# Reading an antibody interface on a bacterial monooxygenase

The surface this antibody Fv covers is a patch of helices, loops and neighbouring strands on a bacterial antibiotic biosynthesis monooxygenase. Nothing here is measured in a laboratory: the structures are computed, and each effect is judged from the predicted interface.

Target sequence: MVTIGMNYHVLEGKEDAFEGACKKVLEVMGGADGHDDSQIFRRIDGGEGAQYLIVSRWNDEGAFDEFVASDTFRKVTNWGSENILAGRPQHTTYHTQ

Starting antibody: VH: QVQLVESGGGLVKPGGSLRLSCAASGFTFSNSWTSWVRQAPGKGLEWVGRIIIVPSSYTTDYAAPVKGRFTFSRDDSKNTLYLQMSSLKTEDTALYYCTTEEIQSFDFGPPEEYWGQGTLVTVSS VL: DIQMTQSPSSLSASVGDRVTITCRASQSIDDDLNWYQQKPGKAPKFLIYAASNLAGGVPSRFRGSGSGTDFTLTISSLQPEDFATYYCQQYDDAIWTFGQGTKVEIK

Co-folded model of the target and the binder:
Amino acid sequence: MVTIGMNYHVLEGKEDAFEGACKKVLEVMGGADGHDDSQIFRRIDGGEGAQYLIVSRWNDEGAFDEFVASDTFRKVTNWGSENILAGRPQHTTYHTQ
Amino acid sequence: QVQLVESGGGLVKPGGSLRLSCAASGFTFSNSWTSWVRQAPGKGLEWVGRIIIVPSSYTTDYAAPVKGRFTFSRDDSKNTLYLQMSSLKTEDTALYYCTTEEIQSFDFGPPEEYWGQGTLVTVSS
Amino acid sequence: DIQMTQSPSSLSASVGDRVTITCRASQSIDDDLNWYQQKPGKAPKFLIYAASNLAGGVPSRFRGSGSGTDFTLTISSLQPEDFATYYCQQYDDAIWTFGQGTKVEIK
């Protein structure tokens, strides 16, 4: 079991676009082999723009790697992120202890 | 700087075989979508197939005209993809391009797509 | 296979003109469409992805639009460096296909 956390800084006024795009990704992940659970969180005390965390849990890193290489994932992630995100996202991978 | 260099083109008779190479520098194929695209002289672009590479595996898809005759392979130690062509036909005569796109993870970065300059394959008696 | 049909096959235009090129898919491809520009003797250049997003370094005079089966590439004010052949390409299924190309020539 691996857990992937990804932090996003979304440009002011682009929150609805980001949430809509992520909803599509979460729907597709729900059908993927080896996917356990995923959630999106919005940071409460945001300043300039909004910050989000996606937490995604997978049976193993191989299942995650196969999903992100899939046609299905590619189709839901080509949304022009340079117009929505304020910078490169940062992520951390965690193993269940 | 990203560079893709195709090589191995040349003149070959119908029914013959040829192996093309695509050598990458400035990035690694280990998380990439790579395609071969060909262009017959004076004609448009034609997709030949793709190879999707992940750290421990890959998958391939081929266009109908080449399926069963063309095979992709790779050598990770040389950062090189190969296109093995067999049972070549005159209609396979073309400039062959290698193209790549890095797989988008949850970073959702914009696609970066790179093209080589092509290698010419001529199939003629 | 999904067929991509471009219109027109060629056109002549002057610097400063607005140019419109269309691409029609034989079935819905949502927005899974790229546009490429190719100049003689050169490799194709990645221009637009997901029907409407400009690739890096592409001038804002280029605009892509459409979804489903009907797509349009528009150049709002044609420049000397824009005389080229333009291709659409779908990536909706595992087998990708190009349109036949549209050659934009100087009048």

Numbering is sequential along each chain and follows no antibody scheme. Antibody residues are introduced as heavy-chain or light-chain, and all others belong to the target. Each candidate is built on and compared with the reference, the best design so far.

## 1. Heavy-chain N31R and Q104G

Together, N31R and Q104G are expected to lower affinity sharply. Heavy-chain Asn31, in CDR-H1, has no stable contact, and heavy-chain Gln104, in CDR-H3, only grazes Val68 and Phe73. The candidate cannot be placed reliably on the target. Such sparse contacts do not explain the loss, although glycine may make the loop too flexible. The starting design remains the reference.

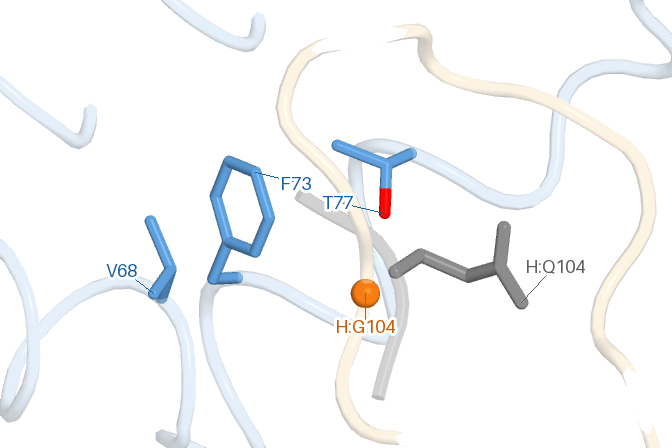
Heavy-chain Q104G near Val68, Phe73 and Thr77, with the old side chain gray, the new one orange and target residues blue. Dashes in these pictures mark polar contacts in a single prediction; only those that persist from model to model count as bonds in the text.

## 2. Heavy-chain W33Y and F106S

With W33Y and F106S, the antibody is expected to bind far less tightly. Heavy-chain Trp33 lies against Ala69, Ser70, Asp71 and Arg74. Heavy-chain Phe106 occupies a largely hydrophobic pocket formed by Met6, Met29, Ile54, Ser56, Phe64 and Phe73, while its backbone hydrogen-bonds to Tyr8. No dependable binding mode emerges. Serine probably leaves the pocket unfilled, but either change could contribute, and both are dropped.

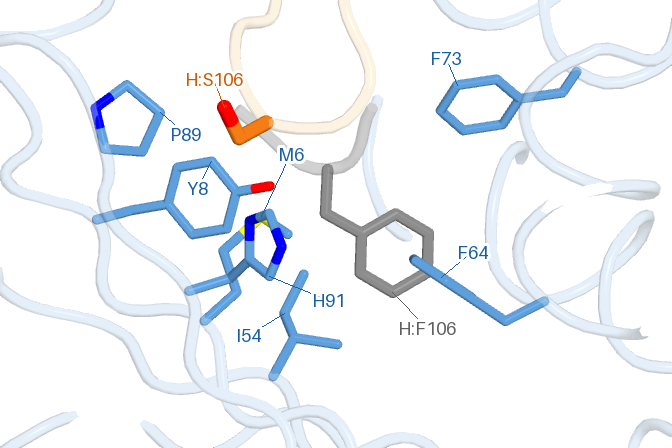
Heavy-chain F106S with Met6, Tyr8, Ile54, Phe64 and Phe73.

## 3. Light-chain Y49S and A50S

The Y49S/A50S candidate is predicted to bind worse. Light-chain Tyr49, a framework residue, covers Asn78 and Gly80 and hydrogen-bonds to Glu82, while light-chain Ala50 also touches Asn78. The new arrangement is uncertain, but two small polar side chains plausibly cover this loop poorly. Neither is kept.

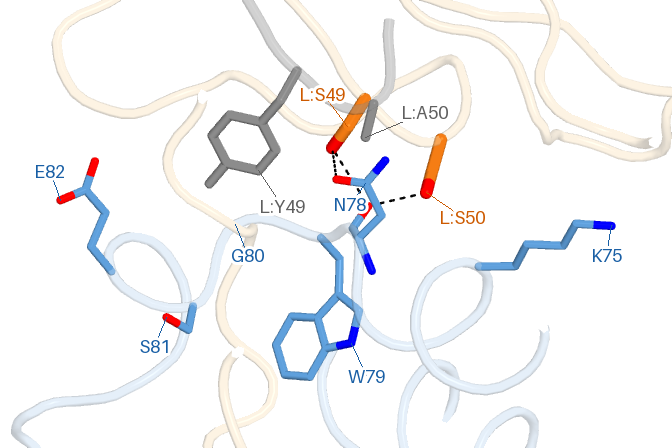
Light-chain Y49S and A50S beside Asn78, Gly80 and Glu82.

## 4. Heavy-chain F106T and light-chain Y49I

When F106T and Y49I enter the reference, predicted binding declines steeply. The heavy chain loses its ring in the pocket, and the light chain loses its ring over Asn78 and Gly80. Both replacements branch close to the backbone and may lack the necessary reach. With no trustworthy complex, their effects cannot be separated, and the pair is discarded.

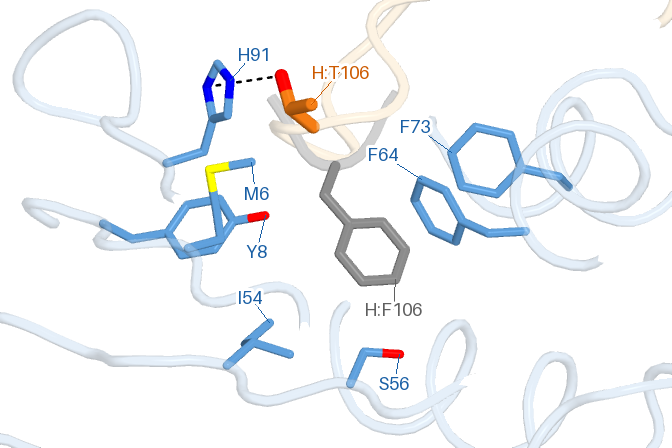
Heavy-chain F106T with Met6, Ile54, Phe64 and Phe73.

## 5. Heavy-chain W33F and R50N

According to the prediction, the W33F/R50N candidate binds far worse than the reference. Heavy-chain Trp33 and Arg50 both meet Asp71, the first by packing and the second through a salt bridge. Phenylalanine offers less surface, and asparagine is short and uncharged, so both contacts probably suffer. The candidate has no well-defined placement and is set aside.

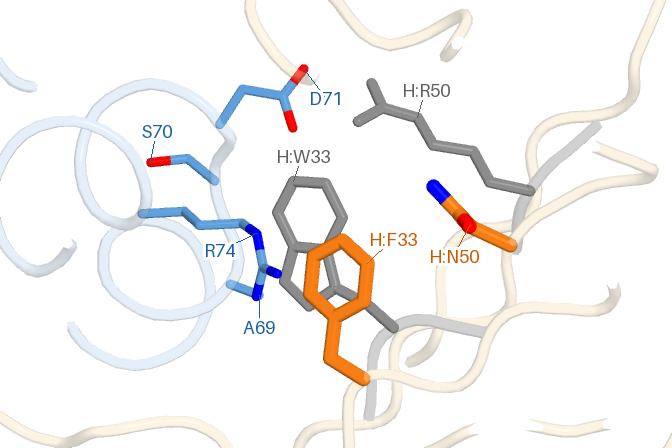
Heavy-chain W33F and R50N facing Ala69, Ser70, Asp71 and Arg74.

## 6. Heavy-chain E102D and light-chain Y91R

In this antibody, E102D and Y91R impair predicted binding. Heavy-chain Glu102 has no lasting contact, and aspartate merely brushes Arg88. Light-chain Tyr91 rests against Arg74 and hydrogen-bonds to Asn78. Its replacement still meets Arg74, adding a backbone hydrogen bond, but gives up Asn78.

Elsewhere, heavy-chain Phe106 leaves Ile54, and light-chain Tyr49 loses its bond to Glu82. These losses may outweigh the new bond, and the reference stands.

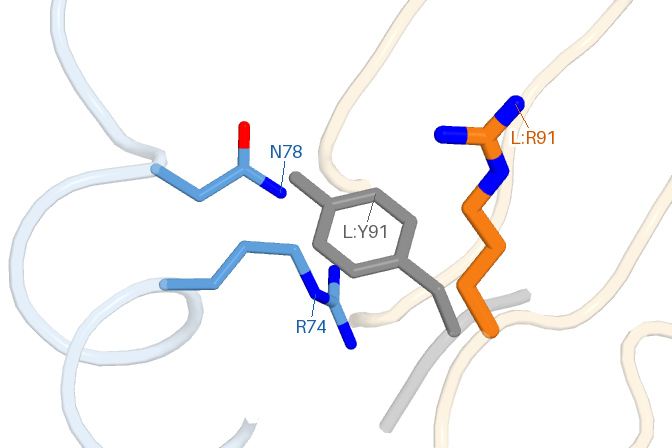
Light-chain Y91R next to Arg74 and Asn78.

## 7. Heavy-chain F106L

F106L is expected to raise affinity for the target. Heavy-chain Leu106 keeps the backbone bond to Tyr8 and still meets Met29, Phe64 and Phe73. It gives up Met6, Ile54 and Ser56, and heavy-chain Phe108 moves off Phe73.

The contacts alone do not explain the gain. Leucine may fit with less strain than a rigid ring while remaining hydrophobic. This candidate becomes the reference.

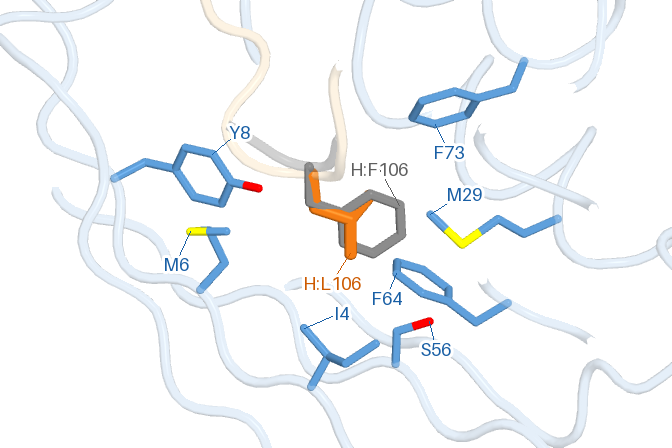
Heavy-chain F106L among Tyr8, Met29, Phe64 and Phe73.

## 8. Heavy-chain S105F

With S105F, the antibody is expected to bind less tightly. Heavy-chain Ser105 only skims Phe64, Val68 and Phe73, whereas phenylalanine engages all three along with Ile4, Met6 and Met29. CDR-H2 also gains contacts with Ala69 and Asp65.

However, heavy-chain Leu106 loses Phe64 and Phe73, and heavy-chain Ile103 loses Ala69. The new ring appears to compete with its neighbour for one pocket. Serine stays.

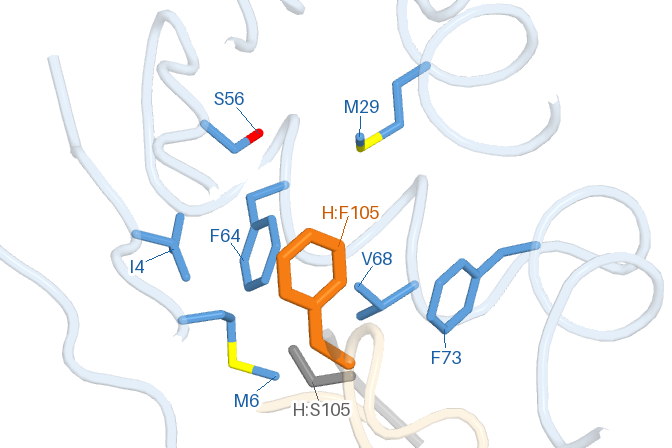
Heavy-chain S105F among Ile4, Met6, Met29, Phe64, Val68 and Phe73.

## 9. Heavy-chain D107N

For the D107N candidate, the modelled interface binds worse. In the current reference, heavy-chain Asp107 touches Pro89 and forms a salt bridge with Arg88. Asparagine preserves the packing but not the bridge, suggesting that charge matters here.

Heavy-chain Phe108 also loses its backbone bond to Ser81. Light-chain Tyr49 trades its Glu82 bond and Gly80 packing for a bond to the Gly80 backbone, and light-chain Asp32 gains a salt bridge with Lys75. Aspartate is retained.

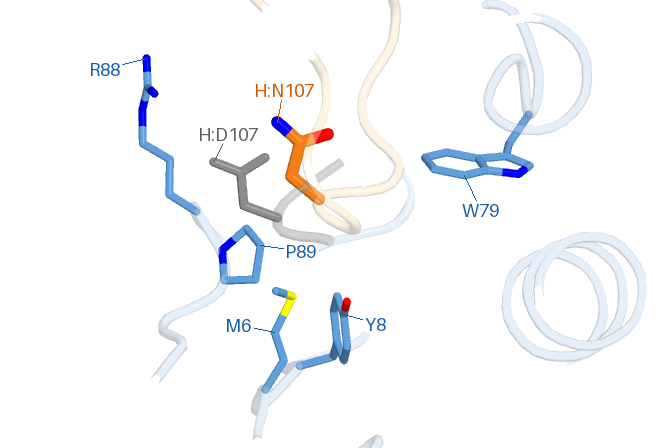
Heavy-chain D107N near Arg88 and Pro89.

## 10. Heavy-chain F108V

When F108V is introduced, predicted binding declines greatly. Heavy-chain Phe108 nestles among Tyr8, Val25, Thr77 and Trp79, and its backbone bonds to Ser81. With valine, the antibody no longer adopts a reliable position. Valine is hydrophobic too, so the likely shortfall is size and aromatic surface. Phenylalanine stays.

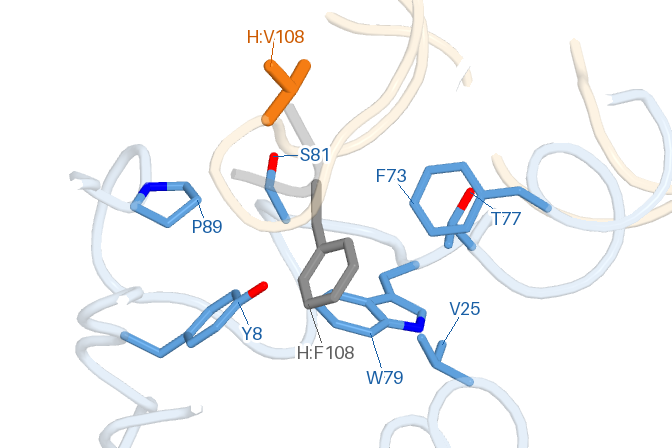
Heavy-chain F108V with Tyr8, Val25, Thr77, Trp79 and Ser81.

## 11. Light-chain I95P

According to the prediction, the I95P candidate binds about as well as the reference. Neither residue at this CDR-L3 position holds a target contact. Heavy-chain Trp33, Ser57 and Phe108 gain interactions, while light-chain Tyr49 and Trp96 each lose one. These shifts apparently balance, and the change is not adopted.

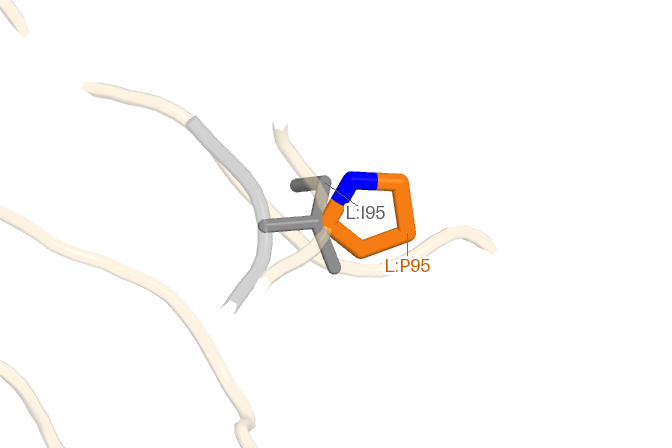
Light-chain I95P, with no target residue near enough to draw.

## 12. Heavy-chain Q104R

In this antibody, Q104R improves predicted binding. Glutamine makes only glancing contact with Val68 and Phe73, whereas heavy-chain Arg104 hydrogen-bonds to Asn78. Heavy-chain Phe108 regains Phe73, although light-chain Tyr49 slips off Gly80.

The new positive charge lies close to the target's Arg74. The added bond and packing seem to outweigh that repulsion, and this candidate becomes the reference.

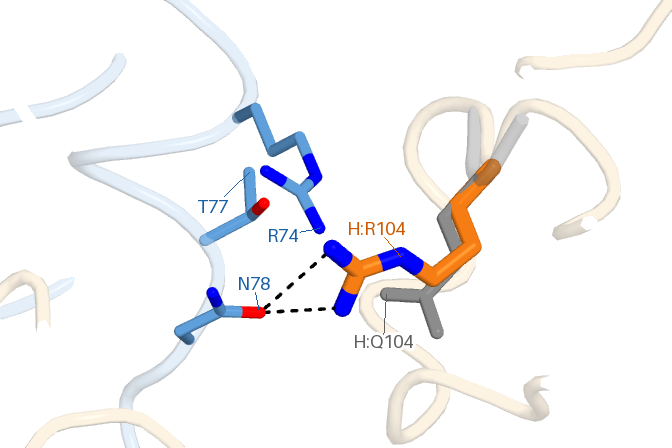
Heavy-chain Q104R beside Arg74, Thr77 and Asn78.

## 13. Heavy-chain R104G and L106F

Together, R104G and L106F are expected to lower affinity severely. They remove the heavy-chain arginine that bonds to Asn78 and return a ring to the pocket, and no credible complex results. This sequence is simply the starting design with Q104G. Since the start has a defined interface, glycine is the likely culprit, perhaps by loosening CDR-H3. The reference is unchanged.

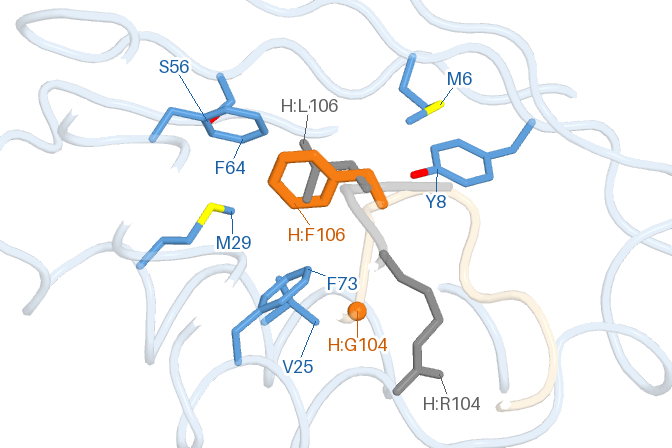
Heavy-chain L106F and R104G with Met6, Tyr8, Met29, Phe64 and Phe73.

## 14. Heavy-chain I103M and L106I

With I103M and L106I, the antibody is expected to bind much less tightly. Heavy-chain Met103 preserves the contacts with Val68 and Ala69. Heavy-chain Ile106 keeps Phe64 and the Tyr8 backbone bond, but exchanges Met29 and Phe73 for packing against Met6 and Tyr8.

Heavy-chain Phe108 loses Ile54, Phe73 and its Ser81 bond, while light-chain Tyr49 gains a bond to the Gly80 backbone. Isoleucine's branching may unsettle the loop tip, though methionine could share responsibility. Both are dropped.

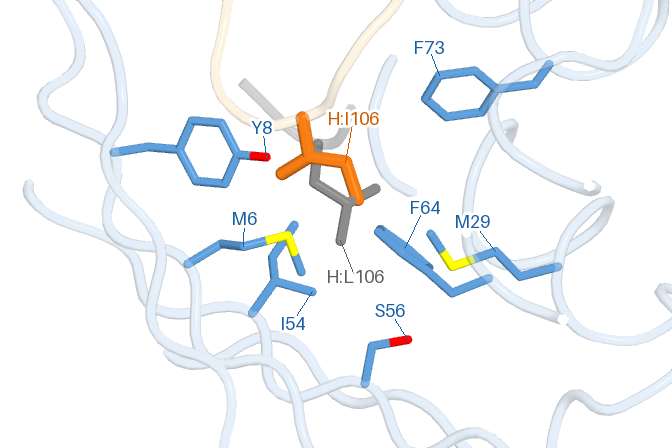
Heavy-chain L106I with Met6, Tyr8, Met29, Phe64 and Phe73.

## 15. Light-chain Y49D

For the Y49D candidate, the modelled interface binds far worse. Light-chain Tyr49 leans on Asn78 and hydrogen-bonds to Glu82, whereas aspartate scarcely reaches Asn78. Losing the ring is a plausible cause, consistent with the serine and isoleucine candidates, and a negative charge near Glu82 may add to the cost. Tyrosine stays.

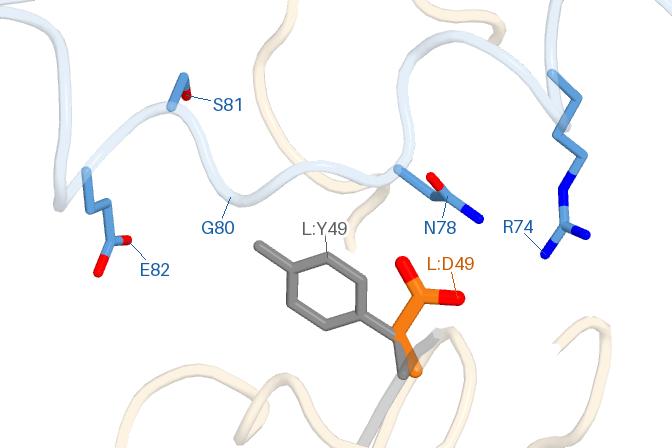
Light-chain Y49D near Asn78, Gly80 and Glu82.

## 16. Heavy-chain E102K and light-chain D92E

When E102K and D92E enter the reference, predicted binding improves. Heavy-chain position 102 has no consistent contact before or after. Light-chain Glu92 keeps aspartate's backbone bond to Lys75 but loses its salt bridge.

Heavy-chain Ser57 gains a hydrogen bond to Glu66, and light-chain Tyr49 and Asn53 settle against Gly80. The benefit may therefore be indirect, and neither change can be credited alone. Both are kept.

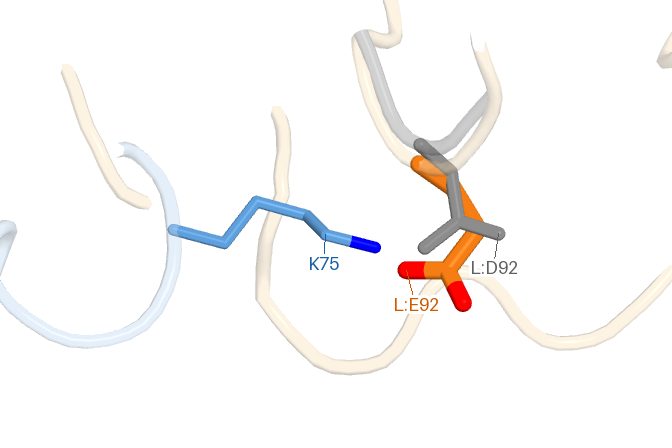
Light-chain D92E beside Lys75.

## The resulting antibody

The best design carries heavy-chain E102K, Q104R and F106L with light-chain D92E. It is predicted to bind far better than the start, through a confidently modelled interface.

Final sequence: VH: QVQLVESGGGLVKPGGSLRLSCAASGFTFSNSWTSWVRQAPGKGLEWVGRIIIVPSSYTTDYAAPVKGRFTFSRDDSKNTLYLQMSSLKTEDTALYYCTTEKIRSLDFGPPEEYWGQGTLVTVSS VL: DIQMTQSPSSLSASVGDRVTITCRASQSIDDDLNWYQQKPGKAPKFLIYAASNLAGGVPSRFRGSGSGTDFTLTISSLQPEDFATYYCQQYEDAIWTFGQGTKVEIK

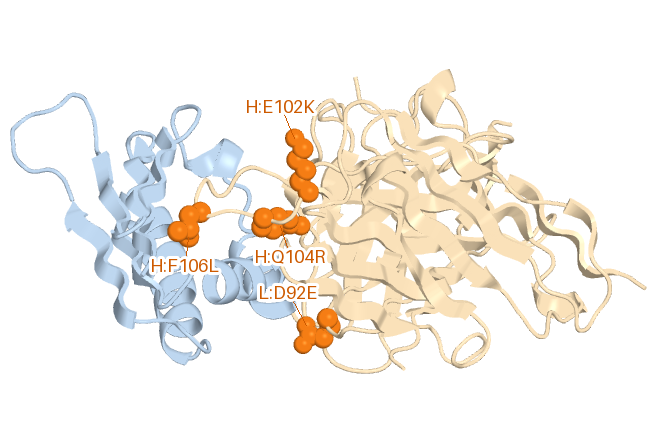
The whole final complex, with the target pale blue, the antibody pale orange and side chains that differ from the start as orange spheres.

## What this target wants

The predictions favor a CDR-H3 with two well-fitted hydrophobic side chains. Leucine at heavy-chain 106 suits the pocket around Met29, Phe64 and Phe73, and phenylalanine at heavy-chain 108 suits the site around Tyr8, Val25 and Trp79. Around them, the heavy chain does best with arginine at 104 reaching Asn78, a small residue at 105 and aspartate at 107.

On the light chain, the predictions favor tyrosine at 49 over the Asn78 loop. Heavy-chain Trp33 and Arg50 at Asp71, and light-chain Tyr91 at Asn78, also appear worth keeping, although they are changed only in pairs. Heavy-chain Glu101 bridges to Arg74 but is untested.

The predictions argue against glycine at heavy-chain 104, a competing ring at 105, valine at 108 and replacing light-chain Tyr49 with aspartate. Serine, threonine and isoleucine at heavy-chain 106 also look unfavorable, though each comes with a second change. At this site, fit appears to matter more than added bulk.